# Redesigning a minibinder for a TerB family protein

The target, a TerB family tellurite resistance protein from Bacteroidota: MQNESYHLGLLHFVHLLVTVDGHIDERERAAILAIKKEENISDKVFHDFEMKAESASEPEIYTDGIAYFAAYTDEEKLAAFVHLYKLAEADASITNKEVRFLLYGLKATKISFEDVVLTAGMSGK

The starting design, a 76-residue minibinder: GLRRAYRLFLEFVDTRDVRVARRFRREVERSERYWPPRARAIMRILAERVEDELAGDPEANLMFDGLANPDKLFNQ

Predicted starting complex, target first:
């Protein structure tokens, strides 16, 4: 499995999810770095995405993320949604944008929300 | 449980039927304490958006219209 495309697509959607309120806080940055470690994302790929995120528009990041995600296998889609689900905060400050983003993706890919939740519980959080 | 609640939510996306919304709210209320906290929080947000749609909130309406037609993501 070629991981660079999977990693880039994941980084695009993680960025979109965590920036809906403008600021990436310390908790969100720690969560992003945990994803980098868990997926063994290379420093080069991570740095390249960080540079893109500083210069590209949100619509451009969204459009490119969709293109990466469209090439995902079902296993890659499920794995990516587990990460996104884990990033979603369990408090009242989670925005409509975060929930809408997650739900649009699940509906478009026909991945069951319950499958994401069960997989997240099995994979050790 | 969670599968039934999510299925009812998706049915509401397609129908916007107040009776489906009531079944969804009831399922959330009776089942949510058994769900992982993150899943519970997400489903509570969905329940709030369903009530906002029934109340005519324009932002909720945009969300539900997008969910009914998610062609931007994968069918372009």
């Amino acid at each position: 499995m070629q991981n660079e495309s999977y990693h880039l697509g994941l980084l695009h959607f993680v960025h979109l999810l965590v920036t809906v309120d403008g600021h990436i806080d310390e908790r969100e940055r720690a969560a992003i770095l945990a994803i980098k470690k868990e997926e063994n994302i290379s420093d080069k790929v991570f740095h390249d995405f960080e540079m893109k995120a500083e210069s590209a528009s949100e619509p451009e990041i969204y459009t490119d993320g969709i293109a990466y995600f469209a090439a995902y296998t079902d296993e890659e889609k499920l794995a990516a949604f587990v990460h996104l689900y884990k990033l979603a905060e369990a408090d009242a400050s989670i925005t409509n944008k975060e929930v809408r983003f997650l739900l649009y993706g699940l509906k478009a890919t026909k991945i069951s929300f319950e499958d994401v939740v069960l997989t997240a519980g099995m994979s050790g959080k | 449980g969670l599968r039934r609640a999510y299925r009812l939510f998706l049915e509401f996306v397609d129908t916007r039927d107040v009776r489906v919304a009531r079944r969804f709210r009831r399922e959330v209320e009776r089942s949510e304490r058994y769900w992982p906290p993150r899943a519970r929080a997400i489903m509570r947000i969905l329940a709030e958006r369903v009530e906002d749609e029934l109340a005519g909130d324009p932002e909720a309406n945009l969300m539900f219209d997008g969910l009914a037609n998610p062609d931007k993501l994968f069918n372009q």

The site is mostly helical. On the target, Y85, V99, L103, Y104, F113, V117 and the loop residue I94 offer hydrophobic surface, bordered by the polar E89, N96, R100, K107 and E114. The binder meets it with helices 1, 3 and 4 and adjoining loops.

All structures and changes in binding here are computed, and none is confirmed by measurement. Each trial mutates the current lead, the best design so far. From here on, residues belong to the binder unless marked as the target's.

## Trial 1

Which direction does predicted binding move with R38I/E59Y/F74E?

Result: Downward. In helix 3, R38 hydrogen-bonds to the backbone of target K86 and A88. Isoleucine cannot do this, and rests against target Y85, E89 and I94. In the tail, E74 gives up phenylalanine's contact with target A108, while position 59 stays off the interface. Either loss could contribute, and the starting design remains the lead.

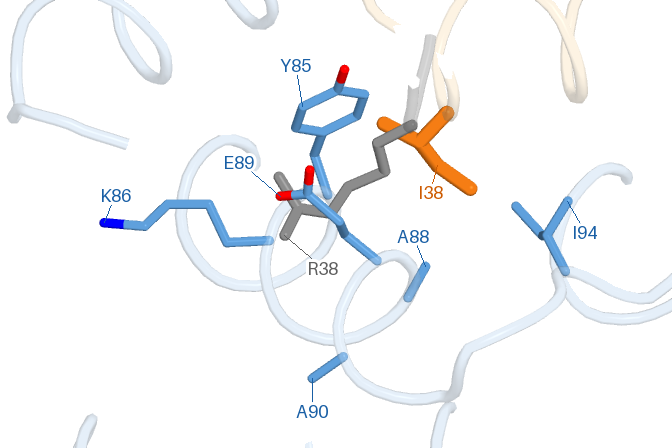
R38I among target Y85, K86, A88, E89 and I94, with the old side chain gray, the new one orange and target residues blue. The close-ups each come from a single predicted structure, whose polar contacts are dashed; the description keeps to bonds found in a majority of the models.

## Trial 2

How is the computed thermodynamic favourability of binding affected by W35F/K72S?

Result: It goes up. Neither loop position touches the target steadily, before or after, and R38 even loses its hydrogen bond to target A88. The contacts do not explain the gain. Both mutations are carried forward.

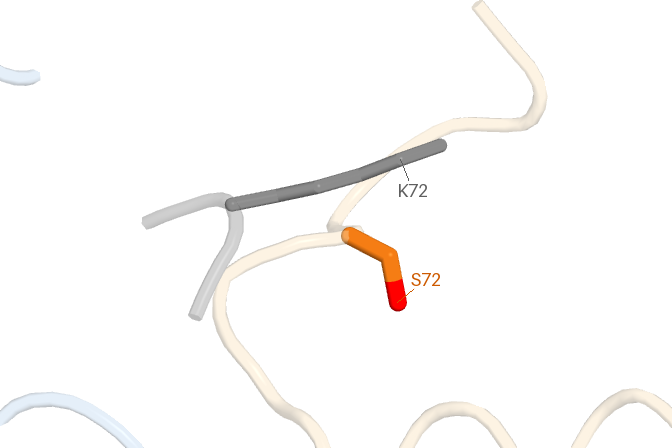
K72S, with the old binder laid onto the new pose and no target residue near enough to draw.

## Trial 3

What is L2Y/R38Y/L73M predicted to do to the interaction with the target?

Result: It loosens the interaction greatly, leaving no reliable bound structure. In the lead, L2 covers target F113 and V117, R38 forms a salt bridge with target E89, and L73 lies against target Y62 and Y104. Tyrosine cannot replace that salt bridge and may crowd position 2, but the causes cannot be separated. The lead stands.

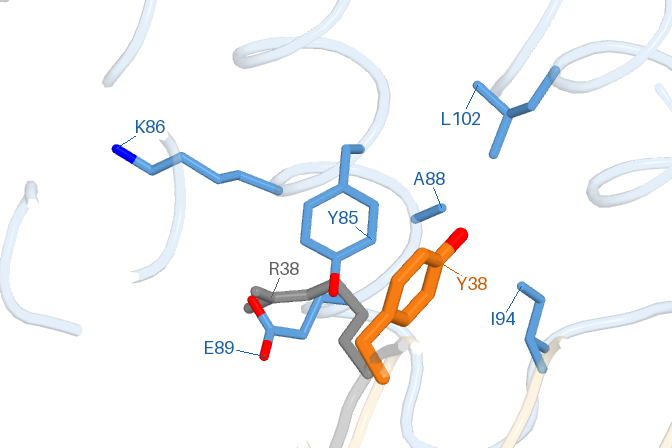
R38Y with target Y85, K86, A88, E89, I94 and L102.

## Trial 4

True or false: compared with the current lead, A39E/L46S changes predicted binding very little.

Result: False; it deteriorates sharply, and the binder's placement becomes uncertain. In helix 3, A39 sits against target V117 and hydrogen-bonds through its backbone to target Y85, while L46 touches target L103. Glutamate probably forces a charge into a tight hydrophobic spot, and serine removes most of leucine's nonpolar surface. Neither is kept.

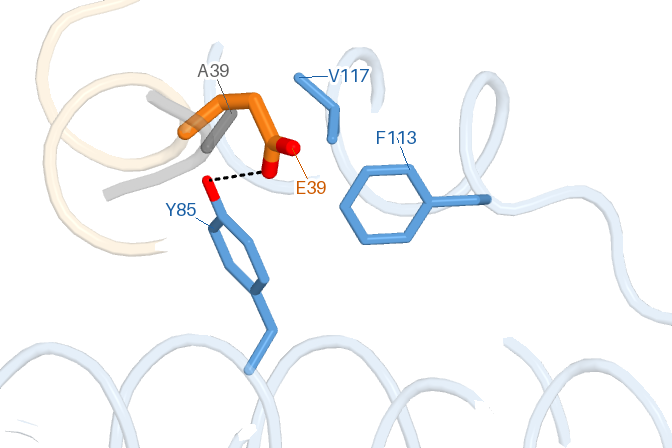
A39E beside target Y85, F113 and V117.

## Trial 5

Is G66T/L73P expected to make this binder stickier to the target?

Result: No, less sticky. T66 in helix 4 meets target Y104 more fully than glycine does, but P73 only grazes the target where leucine lies against target Y62 and Y104. M63 loses its backbone hydrogen bond to target Y104, and P70 leaves target K107 and A108. These losses seem to outweigh the gain, and the lead is unchanged.

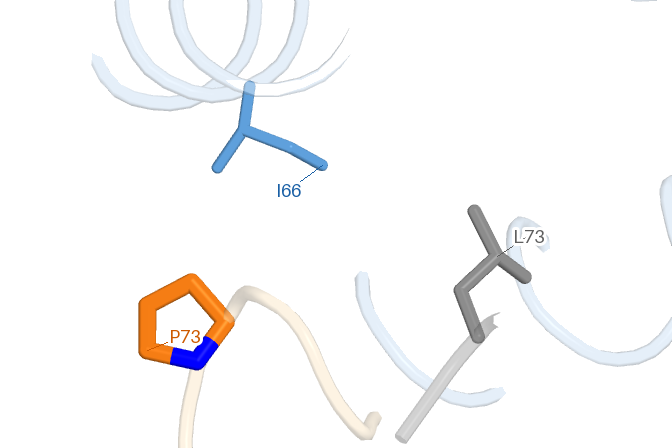
L73P near target I66, with the old binder laid onto the new pose.

## Trial 6

What consequence does D14Q/L67M/S72L have for modelled binding?

Result: It becomes weaker. M67 keeps leucine's contacts with target L103 and Y104 and its backbone hydrogen bond to target K107. Q14 skims target K107 as aspartate does, though without the opposite charge, and position 72 still makes no steady contact. Elsewhere, P70 leaves target K107 and R49 gains target N96. These small changes offer no clear cause. The mutations are dropped.

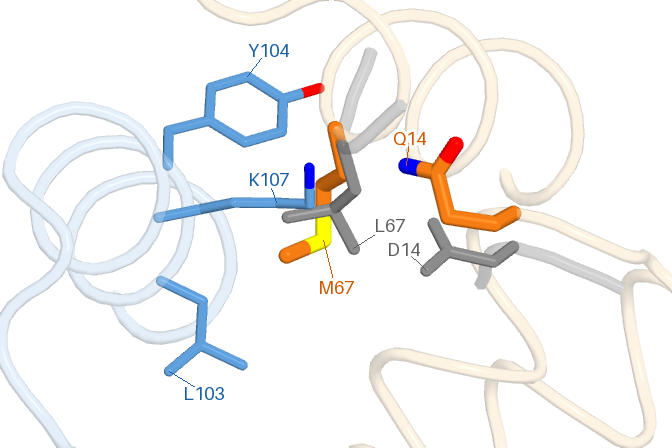
L67M and D14Q with target L103, Y104 and K107.

## Trial 7

Which way does computed binding move with Y6V/L46H?

Result: Steeply downward, with no dependable model of the complex. Y6 in helix 1 spans target L103 and F113, and L46 also meets target L103. Valine is probably too short to cover the same ground, while histidine brings polar nitrogens to a greasy surface. The lead stays.

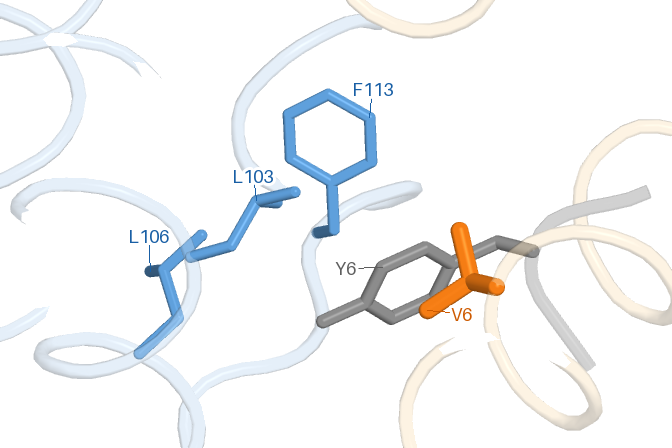
Y6V with target L103, L106 and F113.

## Trial 8

How does Y6Q/F9H affect the predicted favourability of binding?

Result: It goes far down, and the binding arrangement is unresolved. Both original rings reach from helix 1 to target L103, with Y6 also touching target F113. The more polar replacements probably cover this hydrophobic patch poorly, though their separate effects are unknown. Both are discarded.

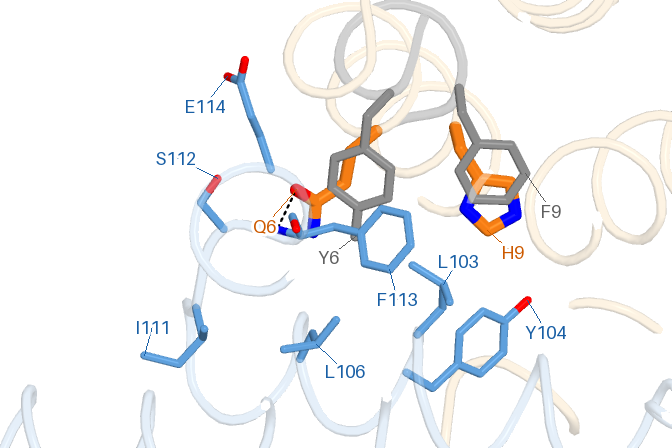
Y6Q and F9H with target L103, Y104, L106, F113 and nearby residues.

## Trial 9

Say what R38V/L67Q does to the modelled interaction.

Result: It loosens the interaction considerably, and the binder shifts. V38 still touches target Y85 and E89 but cannot form arginine's salt bridge. Q67 merely brushes target Y104, losing leucine's contact with target L103 and the backbone hydrogen bond to target K107. M63 also loses its hydrogen bond to target Y104, suggesting that helix 4 is less well seated. The lead is retained.

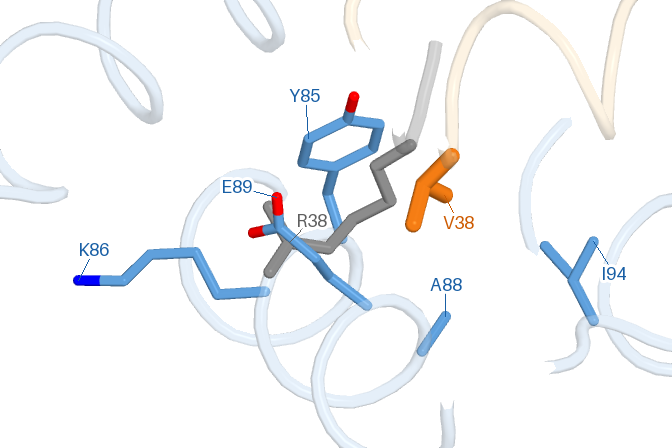
R38V with target Y85, K86, A88, E89 and I94.

## Trial 10

True or false: Y6I/I45K leaves predicted binding close to that of the current lead.

Result: False; it deteriorates severely, and the binder has no trustworthy placement. Isoleucine keeps position 6 hydrophobic but lacks the ring that spans target L103 and F113. In helix 3, lysine puts a charge where I45 meets target I94 and V99. Either could be damaging, and neither is carried forward.

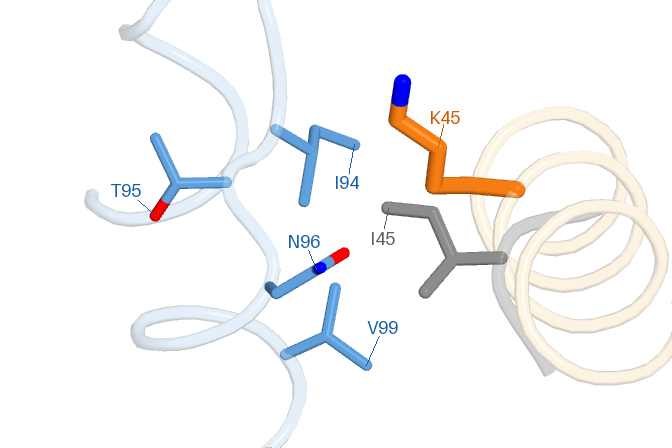
I45K with target I94, T95, N96 and V99.

## Trial 11

Does L2K/L67M make the binder stickier in the prediction?

Result: No, far less sticky, and no convincing complex emerges. M67 preserves leucine's contacts in trial 6, so suspicion falls on K2, which brings a charge to target F113 and V117. That is an inference, since M67 also belongs to a weaker design there. The lead holds.

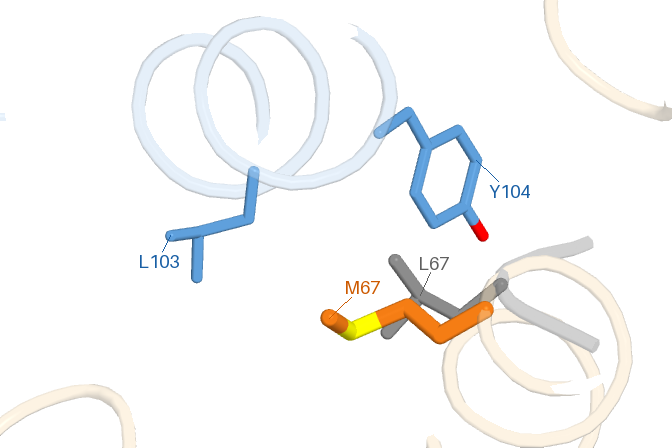
L67M beside target L103 and Y104.

## Trial 12

What is the expected consequence of R38F/M63F for binding?

Result: Binding becomes stronger. F38 gives up the salt bridge but spreads across target Y85, A88, E89 and I94. In helix 4, F63 keeps methionine's contact with target R100 and its backbone hydrogen bond to target Y104, and now rests against that tyrosine too. L67 gains packing with target K107. Broader nonpolar contact plausibly explains the improvement, though neither ring can be credited alone. Both join the lead.

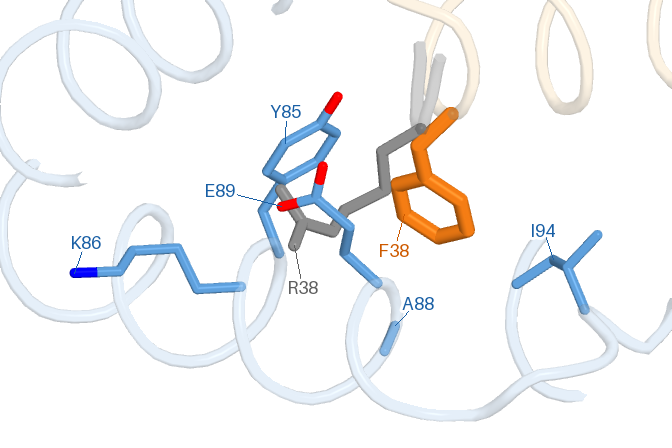
R38F with target Y85, K86, A88, E89 and I94.

## Trial 13

In which direction does F9L/L73A/F74Y move predicted binding?

Result: Upward. L9 only brushes target L103, as F9 does in the current lead, and the small A73 still reaches target Y104. Position 74 trades target I66 for target Y62, pairing two aromatic side chains. L46 adds target V99 and P70 adds target Y104, so the benefit may come partly from neighbours settling in. All three mutations are kept.

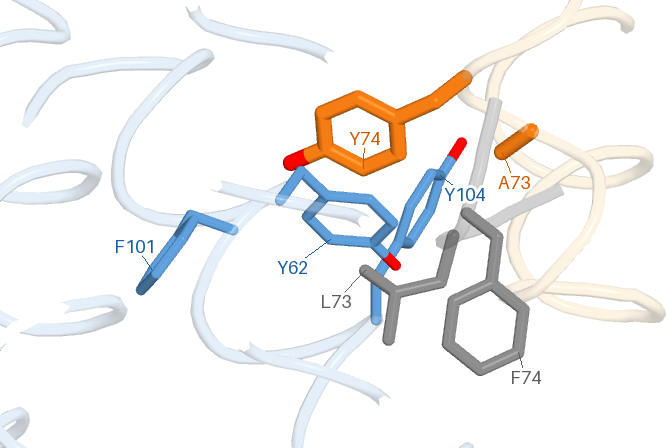
L73A and F74Y with target Y62, F101 and Y104, the old binder laid onto the new pose.

## Trial 14

What happens to the computed favourability of binding with A41K/A73P?

Result: It goes down. Position 41 in helix 3 stays peripheral, grazing target A92 instead of I94. P73 loses alanine's contact with target Y104, F63 lets go of the same residue, and I45 leaves target I94. A new salt bridge between D14 and target K107 apparently cannot compensate. The lead is unchanged.

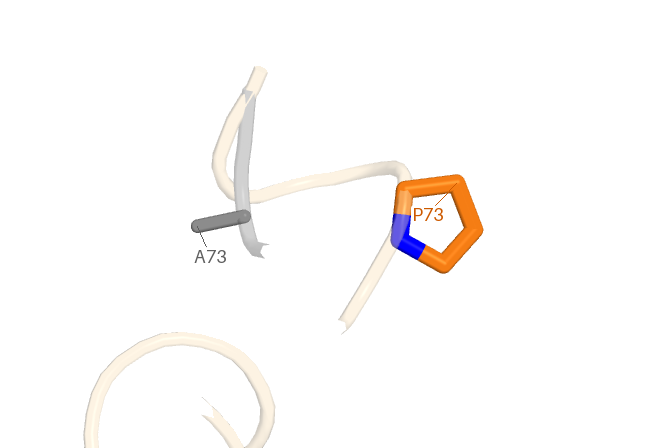
A73P, with the old binder laid onto the new pose and no target residue within drawing range.

## Trial 15

What does the prediction say R49S/L62W/L67Y does to the interaction?

Result: It loosens the interaction greatly. S49 loses arginine's slight touch on target N96, while W62 gains target R100. Y67 holds only target Y104, whereas leucine also reaches target L103 and K107. F63 and P70 lose packing on target Y104 as well, so the larger rings may disturb the fit of helix 4. None is kept.

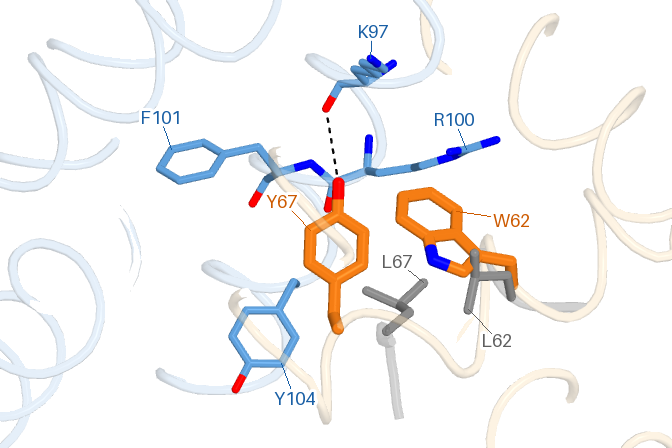
L67Y and L62W with target K97, R100, F101 and Y104, the old binder laid onto the new pose.

## Trial 16

True or false: against the current lead, F38M/L46Y/D71M changes modelled binding very little.

Result: True. M38 keeps phenylalanine's partners and adds target A92 and S93. Y46 still meets target V99 and L103 and now hydrogen-bonds to their backbone. In the tail, M71 reaches target L16, Y62, I66 and F101, where aspartate makes little contact. However, the binder shifts: I45, F63 and L67 lose target I94, Y104 and L103, respectively. Gains and losses appear to cancel, and the lead stays.

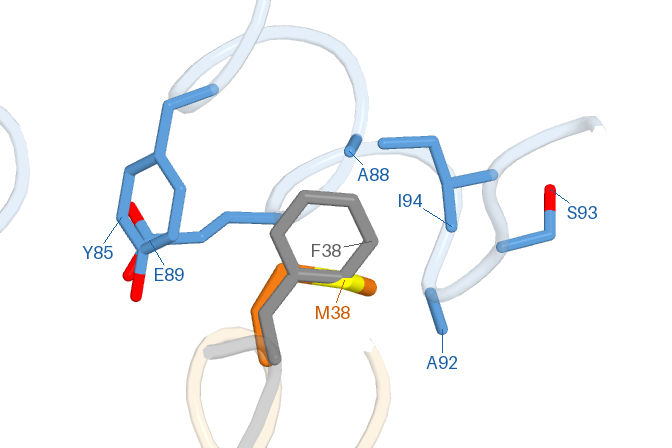
F38M with target Y85, A88, E89, A92, S93 and I94.

## Trial 17

Is the binder predicted to be stickier with G66R/A73P?

Result: No, less sticky. P73 adds target Y62 while keeping target Y104. Where glycine skims target Y104, R66 lies against target R100, bringing two positive charges close. Backbone hydrogen bonds to target Y104 pass from F63 to P70 and D71, and L67 loses its bond to target K107. Repulsion or this rearrangement may be costly. The pair is not adopted.

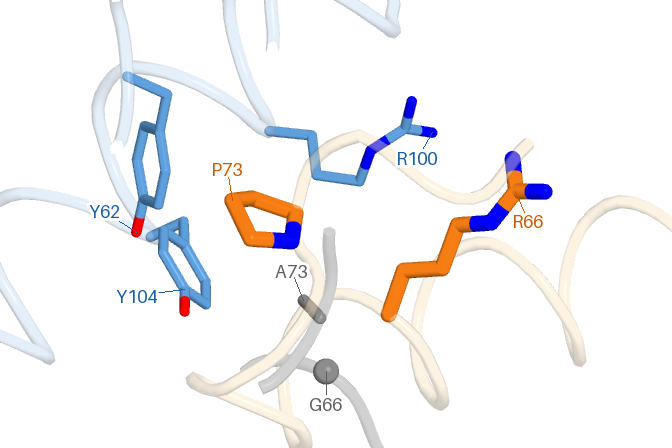
A73P and G66R with target Y62, R100 and Y104.

## Trial 18

What consequence does G66R/N69A/A73P have for predicted binding?

Result: It becomes stronger. R66 again meets target R100, and P73 meets target Y62 and Y104. The only difference from trial 17 is N69A, so that mutation turns the outcome in this setting. N69 has no steady target contact, whereas A69 hydrogen-bonds through its backbone to target Y104, perhaps because alanine lets the loop adopt a better shape. F63 leaves target Y104 and gains target N96, while L67 trades its hydrogen bond to target K107 for contact with target R100. All three mutations are carried forward.

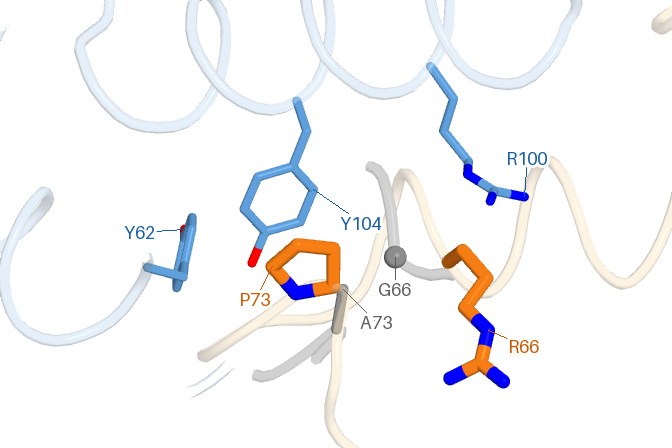
A73P and G66R shown alongside target Y62, R100 and Y104.

## What this target wants from a binder

The best design overall, from trial 18: GLRRAYRLLLEFVDTRDVRVARRFRREVERSERYFPPFARAIMRILAERVEDELAGDPEANLFFDRLAAPDSPYNQ

It carries F9L/W35F/R38F/M63F/G66R/N69A/K72S/L73P/F74Y. It is predicted to bind far better than the starting design, with a confidently modelled interface.

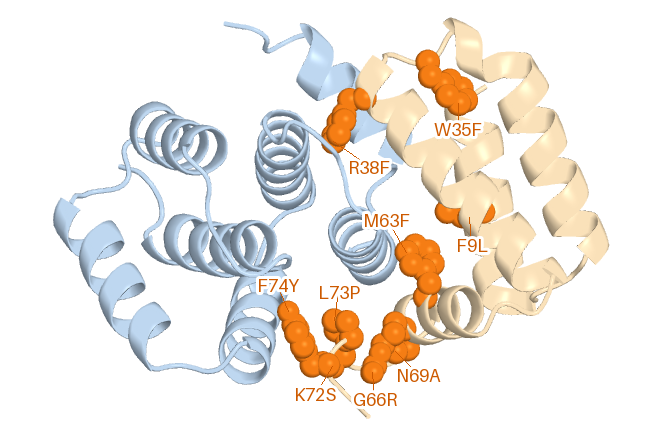
The final complex, target pale blue and binder pale orange, with side chains that differ from the start as orange spheres.

The predictions favor a hydrophobic centre. L2, Y6, A39, I42 and M43 gather around target F113, while I45 and L46 cover target I94, V99 and L103. Position 6 appears to need its ring, and position 39 a small side chain. Phenylalanine suits position 38, beside target Y85, and methionine may too.

Along helix 4, the predictions favor F63 against target N96 and R100, and leucine at 67, since every design replacing it is predicted to be weaker. The tail holds target Y104 through backbone hydrogen bonds from A69 and S72, and target Y62 through P73 and Y74. R66 and P73 pay off only in company with A69.

Because mutations come in groups, most individual preferences remain inferences. The predictions favor avoiding charge at positions 2, 39 and 45, serine or histidine at 46, and added contacts that unseat existing ones.